The target is a DUF222 domain-containing protein from Kutzneria sp. CA-103260.

Target sequence: MEPSGAIVDLLLGANVATLTEEQKLTALVLVHRAIASLHHVRLSLLHEVEDTAEIAMAIHEPEQSMVHQKHRSAMLDRLPRMAELLRRGEIDLRRMETVDDRVVHLAKPELVTQVENALVDLAPSLTRTQLARRTTKAVAEADPLGYDQRRLKAQCR

Starting binder sequence: MRRFSRRFSPEQIAEALRVAEEYAPEAVREFVEEGIDPDDFGERLAEVLGPELAELILAIVSQ

A model of the two together, with the target as the first chain:
Amino acid sequence: MEPSGAIVDLLLGANVATLTEEQKLTALVLVHRAIASLHHVRLSLLHEVEDTAEIAMAIHEPEQSMVHQKHRSAMLDRLPRMAELLRRGEIDLRRMETVDDRVVHLAKPELVTQVENALVDLAPSLTRTQLARRTTKAVAEADPLGYDQRRLKAQCR
Amino acid sequence: MRRFSRRFSPEQIAEALRVAEEYAPEAVREFVEEGIDPDDFGERLAEVLGPELAELILAIVSQ
């Protein structure tokens, strides 16, 4: 479910101190999802913009930070199904980065797709640590030691 | 059902429906077409959005 612009507007005008604990929890979940969706927008923009120095000046960030984030934005293309979860606010930025960190070494895009397909249905319900473990397992299954074992066997024989 | 059974003003109803429309536009349209009973609005909103989201919206518009 996509975050609502109207609920964010409503929350921005709210006195959150008067909400019950249950209402605060509901509001926090909605805000968390909205932030994730805005991270998707931010990365999409960084992916398209060429002049990182101009962006850095406009928003008062070090240029190196903008260069790094622009480089990171390529994960939207590597992991399109996870990117859709981020756009909908169903996972956060750090969980998506956790998956991306573990697939960047895979040379073949179809292996990255295989890993993503194994994770996409589970990722919204997992913590960052749980998702990291599941990603490591999926990578091992997608790229078994057969390549390394074949090379190792050639060395030993 | 005391959290949903109070009467809401036309202004509160309008603000709540603006939010609800983004989540369930067809259901809100049908709800509006049937007519809005200010005394029943909270329960009807909870049926459309679920109790947690409805309660949050109604608490804020009632501030």

The structures and binding effects described here, however plausible, are computed predictions rather than measurements.

## Mutant 1: Y23M/F31L

The starting binder is our first template, the design to which mutations are applied and against which they are judged. Its Y23, in helix 1, rests against target S4 and I7, while its F31, in helix 2, makes no lasting target contact.

With Y23M/F31L, predicted binding is essentially unchanged, and the template stays. M23 keeps target S4 but loses I7, which suggests that the aromatic ring is dispensable here.

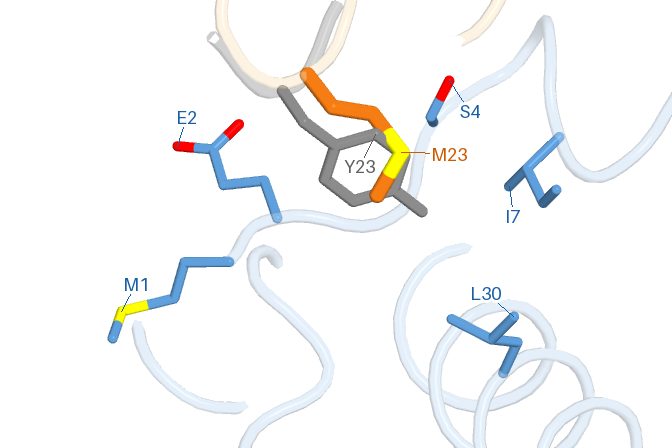
Y23M beside target M1, E2, S4, I7 and L30, with the old side chain in gray, the new one in orange and target residues in blue. Here and below, any dashes link polar atoms that lie close in one sampled model; the discussion ignores those that don't recur across predictions.

## Mutant 2: E15D/V19I/Q63R

In binder helix 1, E15 touches target L10, and V19 sits against target A6, I7 and L10. At the binder's C-terminus, Q63 hydrogen-bonds to target T18 and the backbone of N15.

Predicted binding is greatly reduced. The mutant cannot be placed reliably on the target, so its contacts are unknown. Isoleucine may crowd the valine's site, or arginine may fail to replace the glutamine's hydrogen bonds, but the three effects cannot be separated.

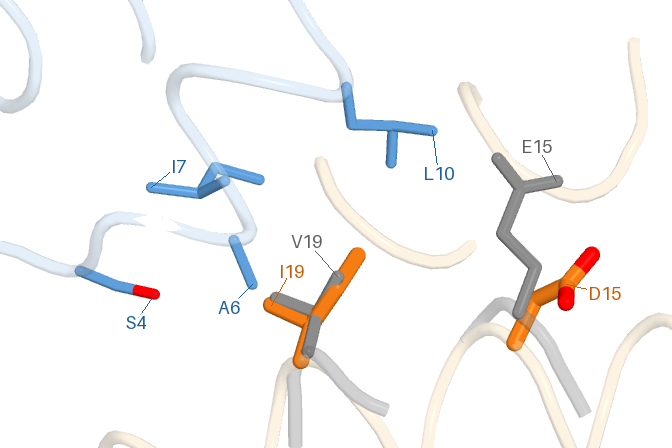
V19I and E15D near target S4, A6, I7 and L10.

## Mutant 3: Y23M/E52D/L53T

Binder Y23 contacts target S4 and I7. In binder helix 4, E52 grazes target T26, and L53 grazes target I7 and L30.

This combination is predicted to improve binding and becomes the template. M23 now lies against target M1 and forms a backbone-to-backbone hydrogen bond with target E2. D52 brushes target T26, and T53 brushes target T26 and L30. Binder E55 loses its close approach to target E22, along with its packing against target Q23.

The new backbone bond and lower charge repulsion may both help. Since Y23M brings no gain in mutant 1, the helix 4 mutations probably contribute.

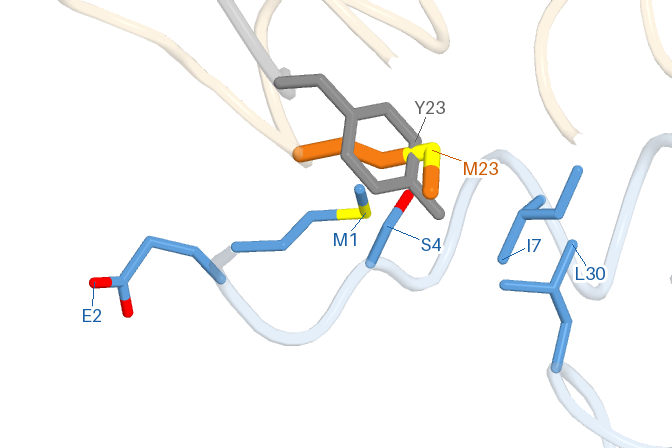
Y23M with target M1, E2, S4, I7 and L30.

## Mutant 4: R2S/E15R/E55D

Binder R2 is a loop residue without a stable target contact. E15 touches target L10, and E55 hydrogen-bonds to target Q23.

Predicted binding is improved, and all three mutations enter the template. D55 keeps the hydrogen bond, R15 only skims target L10, and S2 stays off the interface, while binder I57 loses target I7. These contacts do not explain the gain. Possibly the shorter aspartate and the charge reversal at position 15 better suit an acidic target.

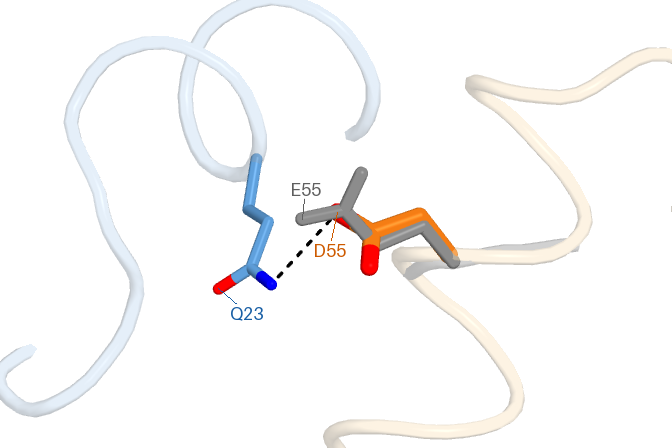
E55D next to target Q23.

## Mutant 5: V19K/M23F

Binder V19 covers target A6, I7 and L10, while M23 engages target M1 and E2.

The pair is predicted to impair binding severely. K19 retains only target L10, and F23 shifts onto the patch that valine covered. Binder E22 loses its hydrogen bonds to target S4 and G5 and comes near the like-charged target D9. A likely reading is that a charge is unwelcome on this nonpolar patch and helix 1 is displaced.

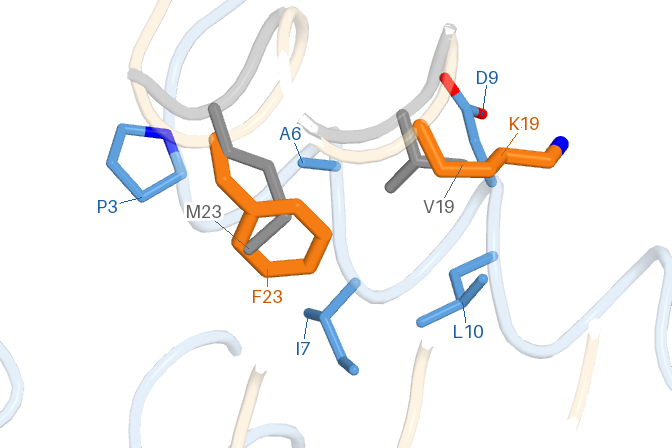
M23F and V19K near target P3, A6, I7, D9 and L10, with the old binder laid onto the new pose.

## Mutant 6: L49A/L56E/V61K

Binder L56, in helix 4, nestles among target L19, Q23, T26 and A27. More peripherally, V61 brushes target L10, and L49, in helix 3, brushes target M1.

Predicted binding is sharply reduced, and no dependable model of the complex emerges. All three mutations remove hydrophobic surface. The cost of burying a carboxylate at position 56 makes L56E the main suspect, though it is not tested alone.

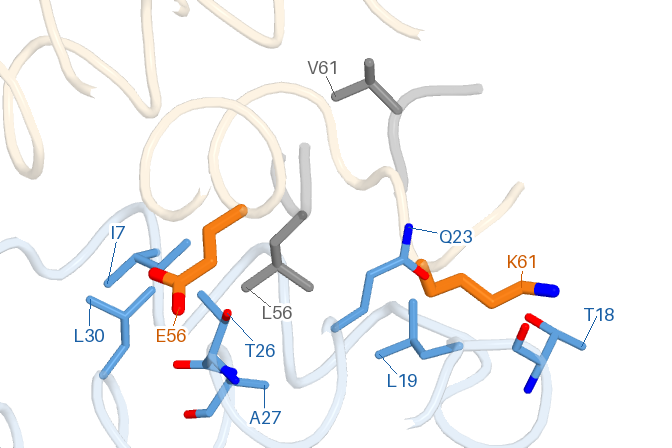
L56E and V61K near target I7, L19, Q23, T26 and A27, with the mutant laid onto the template's pose.

## Mutant 7: R6Q/F8Q/E33R

R6 and F8 lie in the binder's N-terminal loop, and E33 in its helix 2. None contacts the target consistently.

Predicted binding is about the same, so the template is kept. The new residues also stay clear of the target, which probably explains the tolerance.

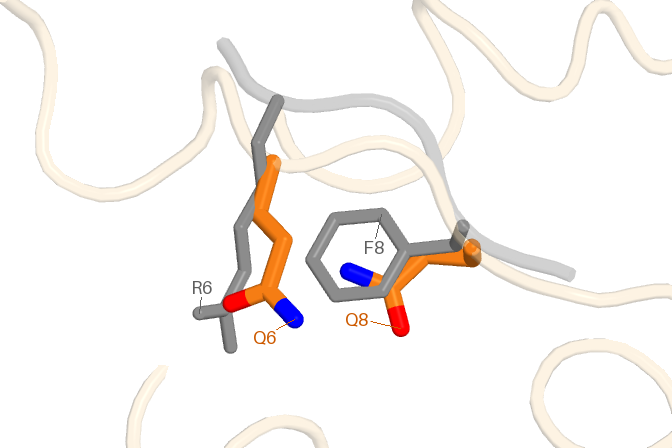
R6Q and F8Q, with no target residue close enough to draw.

## Mutant 8: R15W/D55N/A59Y

Binder R15 skims target L10. In helix 4, D55 hydrogen-bonds to target Q23, which binder A59 touches lightly.

These mutations are predicted to impair binding greatly. W15 leans on target L10, and Y59 contacts target L19 and Q23 and hydrogen-bonds to target T18. However, binder N55 lacks the aspartate's hydrogen bond, Q63 loses both of its own, and V19 loses target L10. The large rings seem to make their contacts at the expense of existing ones.

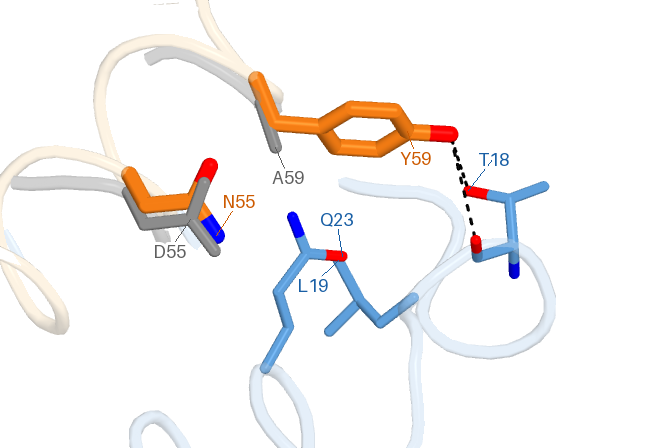
A59Y and D55N beside target T18, L19 and Q23.

## Mutant 9: E22T/M23Q/A59K

Binder E22 hydrogen-bonds to target S4 and the backbone of G5 and A6. M23 engages target M1 and E2, and A59 grazes target Q23.

Predicted binding is strongly reduced. Binder Q23 still reaches target M1 and E2, and K59 adds a bond to the backbone of target T18, but T22 bonds only to target S4. Target G5 and A6 begin a helix, where free backbone NH groups favor a carboxylate, so losing this cap is a plausible cause.

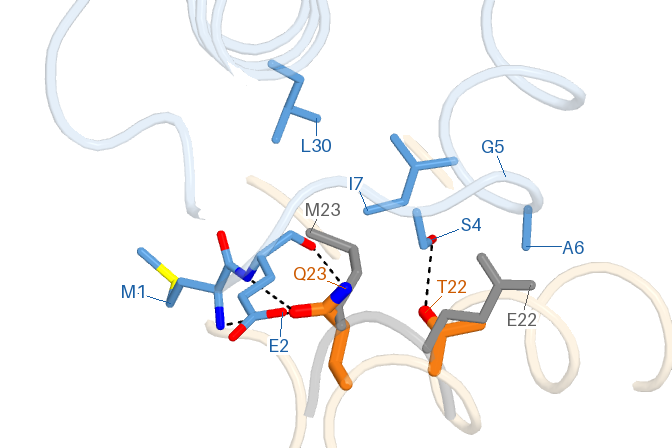
E22T and M23Q near target M1, E2, S4, G5 and A6.

## Mutant 10: V28A/D39Y

Binder V28 is in helix 2 and D39 is in a loop. Neither has a persistent target contact.

The pair is predicted to improve binding and is carried into the template. Neither new residue joins the interface. Elsewhere, binder R18 gains target A6 and I57 regains target I7, while binder E22 stops packing against target A6 but keeps its hydrogen bonds. An indirect adjustment of the binder's fold is possible, although the contacts leave the cause open.

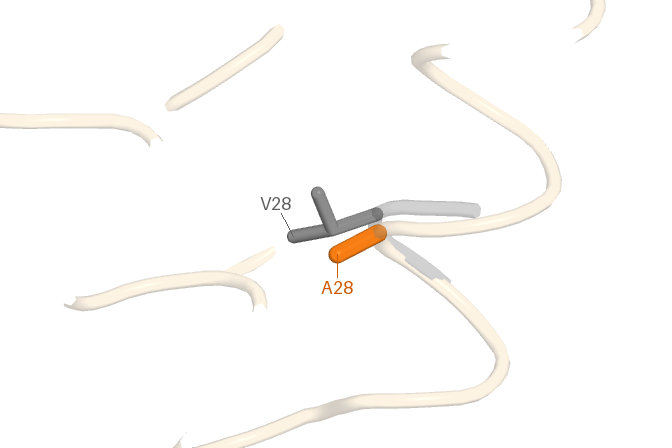
V28A, with no target residue near enough to show.

## Mutant 11: M23V/A59E/V61L

In the new template, M23 touches target M1 and S4 and bonds to the backbone of target E2. A59 grazes target L19 and Q23, and V61 rests on target L10.

Predicted binding is much reduced. L61 keeps target L10 and E59 meets target Q23, but V23 moves to target I7, which binder V19 and I57 both lose. Binder E22 takes over the bond to target E2. The short, branched valine may be shifting helix 1 along the target's N-terminus.

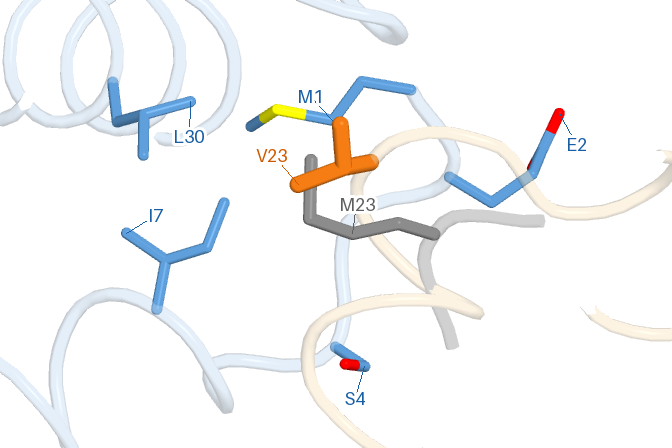
M23V among target M1, E2, S4, I7 and L30.

## Mutant 12: M23F/D55E/Q63S

Binder M23 holds the target's N-terminal loop, D55 bonds to target Q23, and Q63 bonds to target N15 and T18.

A large reduction in predicted binding follows. F23 touches target M1 and S4 without the backbone bond to E2. E55 keeps its hydrogen bond but approaches the like-charged target E22, and S63, probably too short, loses hold of the target. Any of these changes could contribute.

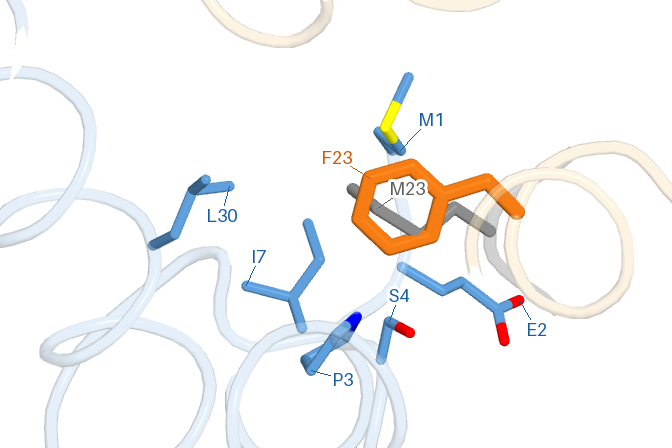
M23F beside target M1, E2, P3, S4, I7 and L30.

## Mutant 13: R18K/E22A

In binder helix 1, R18 lies against target A6, and E22 hydrogen-bonds to target S4, G5 and A6.

Predicted binding is reduced. K18 only skims target A6, and A22 skims target S4 and A6. Binder M23 also loses target S4, and V61 loses target L10. Alanine's methyl group cannot cap a helix, which likely accounts for part of the loss.

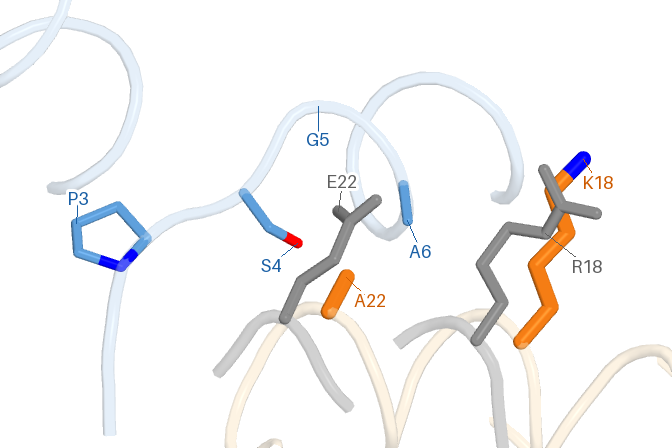
E22A and R18K near target P3, S4, G5 and A6.

## Mutant 14: E22K/D55S

Two binder carboxylates are replaced: E22, which caps the target helix at G5 and A6, and D55, which bonds to target Q23.

The mutations are predicted to impair binding severely. S55 preserves its hydrogen bond, whereas K22 merely rests on target A6, which binder R18 loses. This points toward E22K, since a positive charge is poorly matched to the partially positive start of a helix. It would also fit the milder loss with alanine.

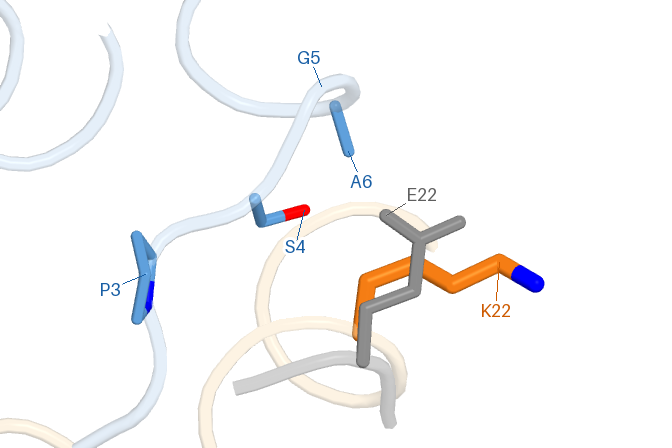
E22K facing target P3, S4, G5 and A6.

## Mutant 15: R15E/M23Y/D55E

Three binder positions return to their starting residues. In the template, R15 skims target L10, M23 engages target M1, E2 and S4, and D55 bonds to target Q23.

Predicted binding is greatly reduced. E15 contacts target L10, Y23 contacts target M1, S4 and I7, and E55 still bonds to target Q23. Yet the backbone bond to target E2 is gone, and binder V19 and V61 both lose target L10. Those losses, with the added negative charge, may outweigh the new packing.

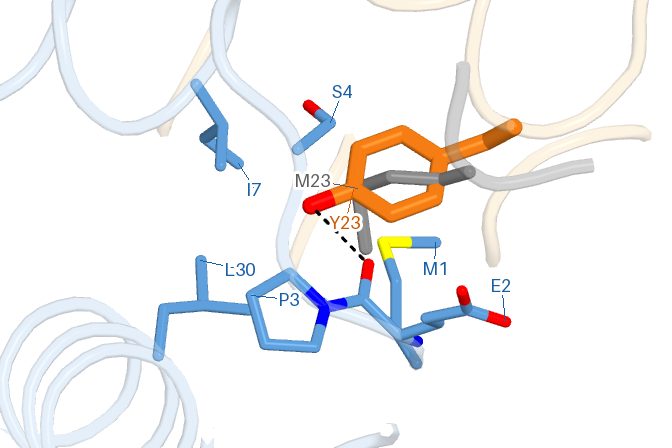
M23Y with target M1, E2, P3, S4, I7 and L30.

## Mutant 16: M23F/Q63S

Binder M23 engages target M1, E2 and S4, and Q63 bonds to target N15 and T18.

Together, the mutations are predicted to impair binding strongly. F23 keeps only target M1, and S63 finds no stable partner. Comparison with mutant 12 shows that a large loss does not require D55E. Missing hydrogen bonds at both ends of the interface are the likely reason.

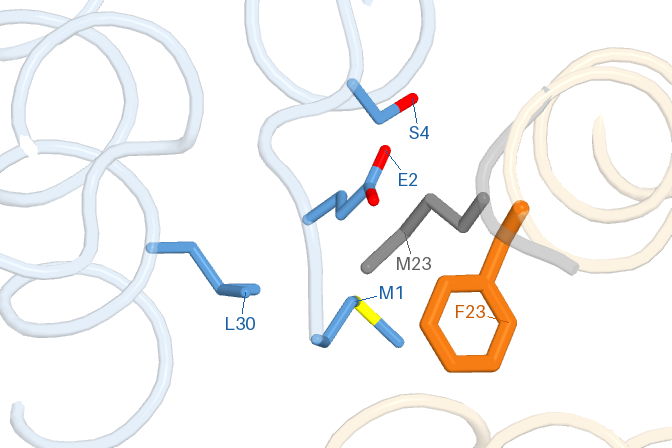
M23F near target M1, E2, S4 and L30.

## Mutant 17: V19K/M23F/D55E

Binder V19 sits on target A6, I7 and L10, M23 holds the target's N-terminal loop, and D55 bonds to target Q23.

Predicted binding is sharply reduced, and the binder's placement is too uncertain to assign contacts. As in mutant 5, lysine on the nonpolar patch is a reasonable suspect, but both mutants also carry M23F.

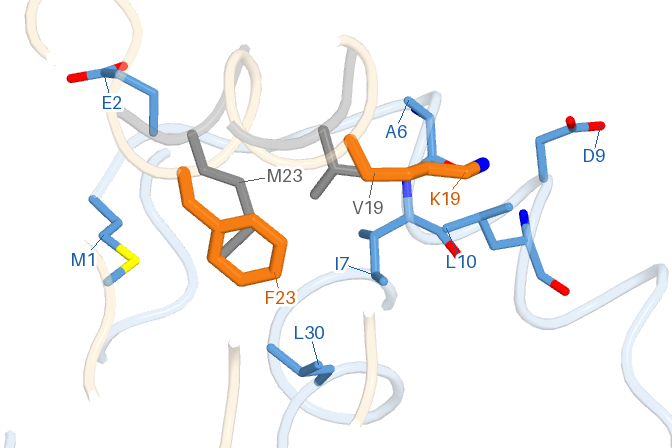
M23F and V19K near target M1, E2, A6, I7, D9 and L10, with the mutant laid onto the template's pose.

## What the target favors

The best design is mutant 10, which carries R2S/E15R/Y23M/V28A/D39Y/E52D/L53T/E55D. Its predicted binding is greatly improved over the start, and its interface is modelled with confidence.

Final binder sequence: MSRFSRRFSPEQIARALRVAEEMAPEAAREFVEEGIDPYDFGERLAEVLGPDTADLILAIVSQ

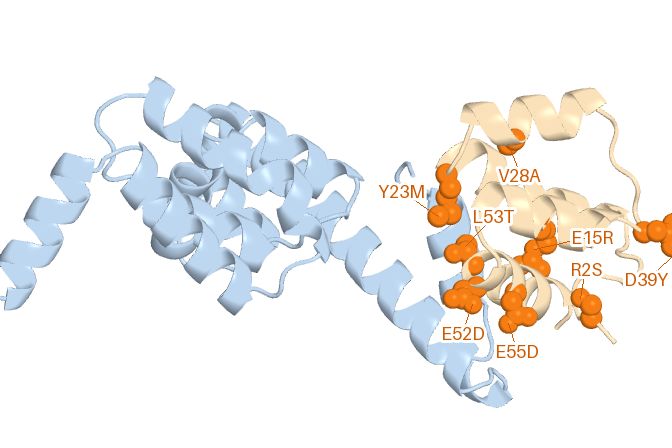
The final complex, with the target in pale blue, the binder in pale orange and side chains that differ from the start as orange spheres.

The predictions favor an aliphatic center built from binder helices 1 and 4. V19, I57, I60 and V61 gather around target L10, reaching target A6, I7 and A14 between them, while L56 fits among target L19, Q23, T26 and A27. At the rim, R18 meets target A6 and L49 meets target M1.

Around this center, they favor specific hydrogen bonds: glutamate at binder position 22 to cap the target's first helix, aspartate at 55 for target Q23, and glutamine at 63 for target N15 and T18. Flexible methionine at 23 lies against target M1 and permits backbone pairing with target E2.

They disfavor charges at binder positions 19 and 56, loss of the carboxylate at 22, replacement of M23 or Q63, and larger residues at 59. Because these mutations are tested in combinations, each warning is an inference. Positions away from the interface, such as 28 and 39, also deserve attention, since changing them can improve predicted binding.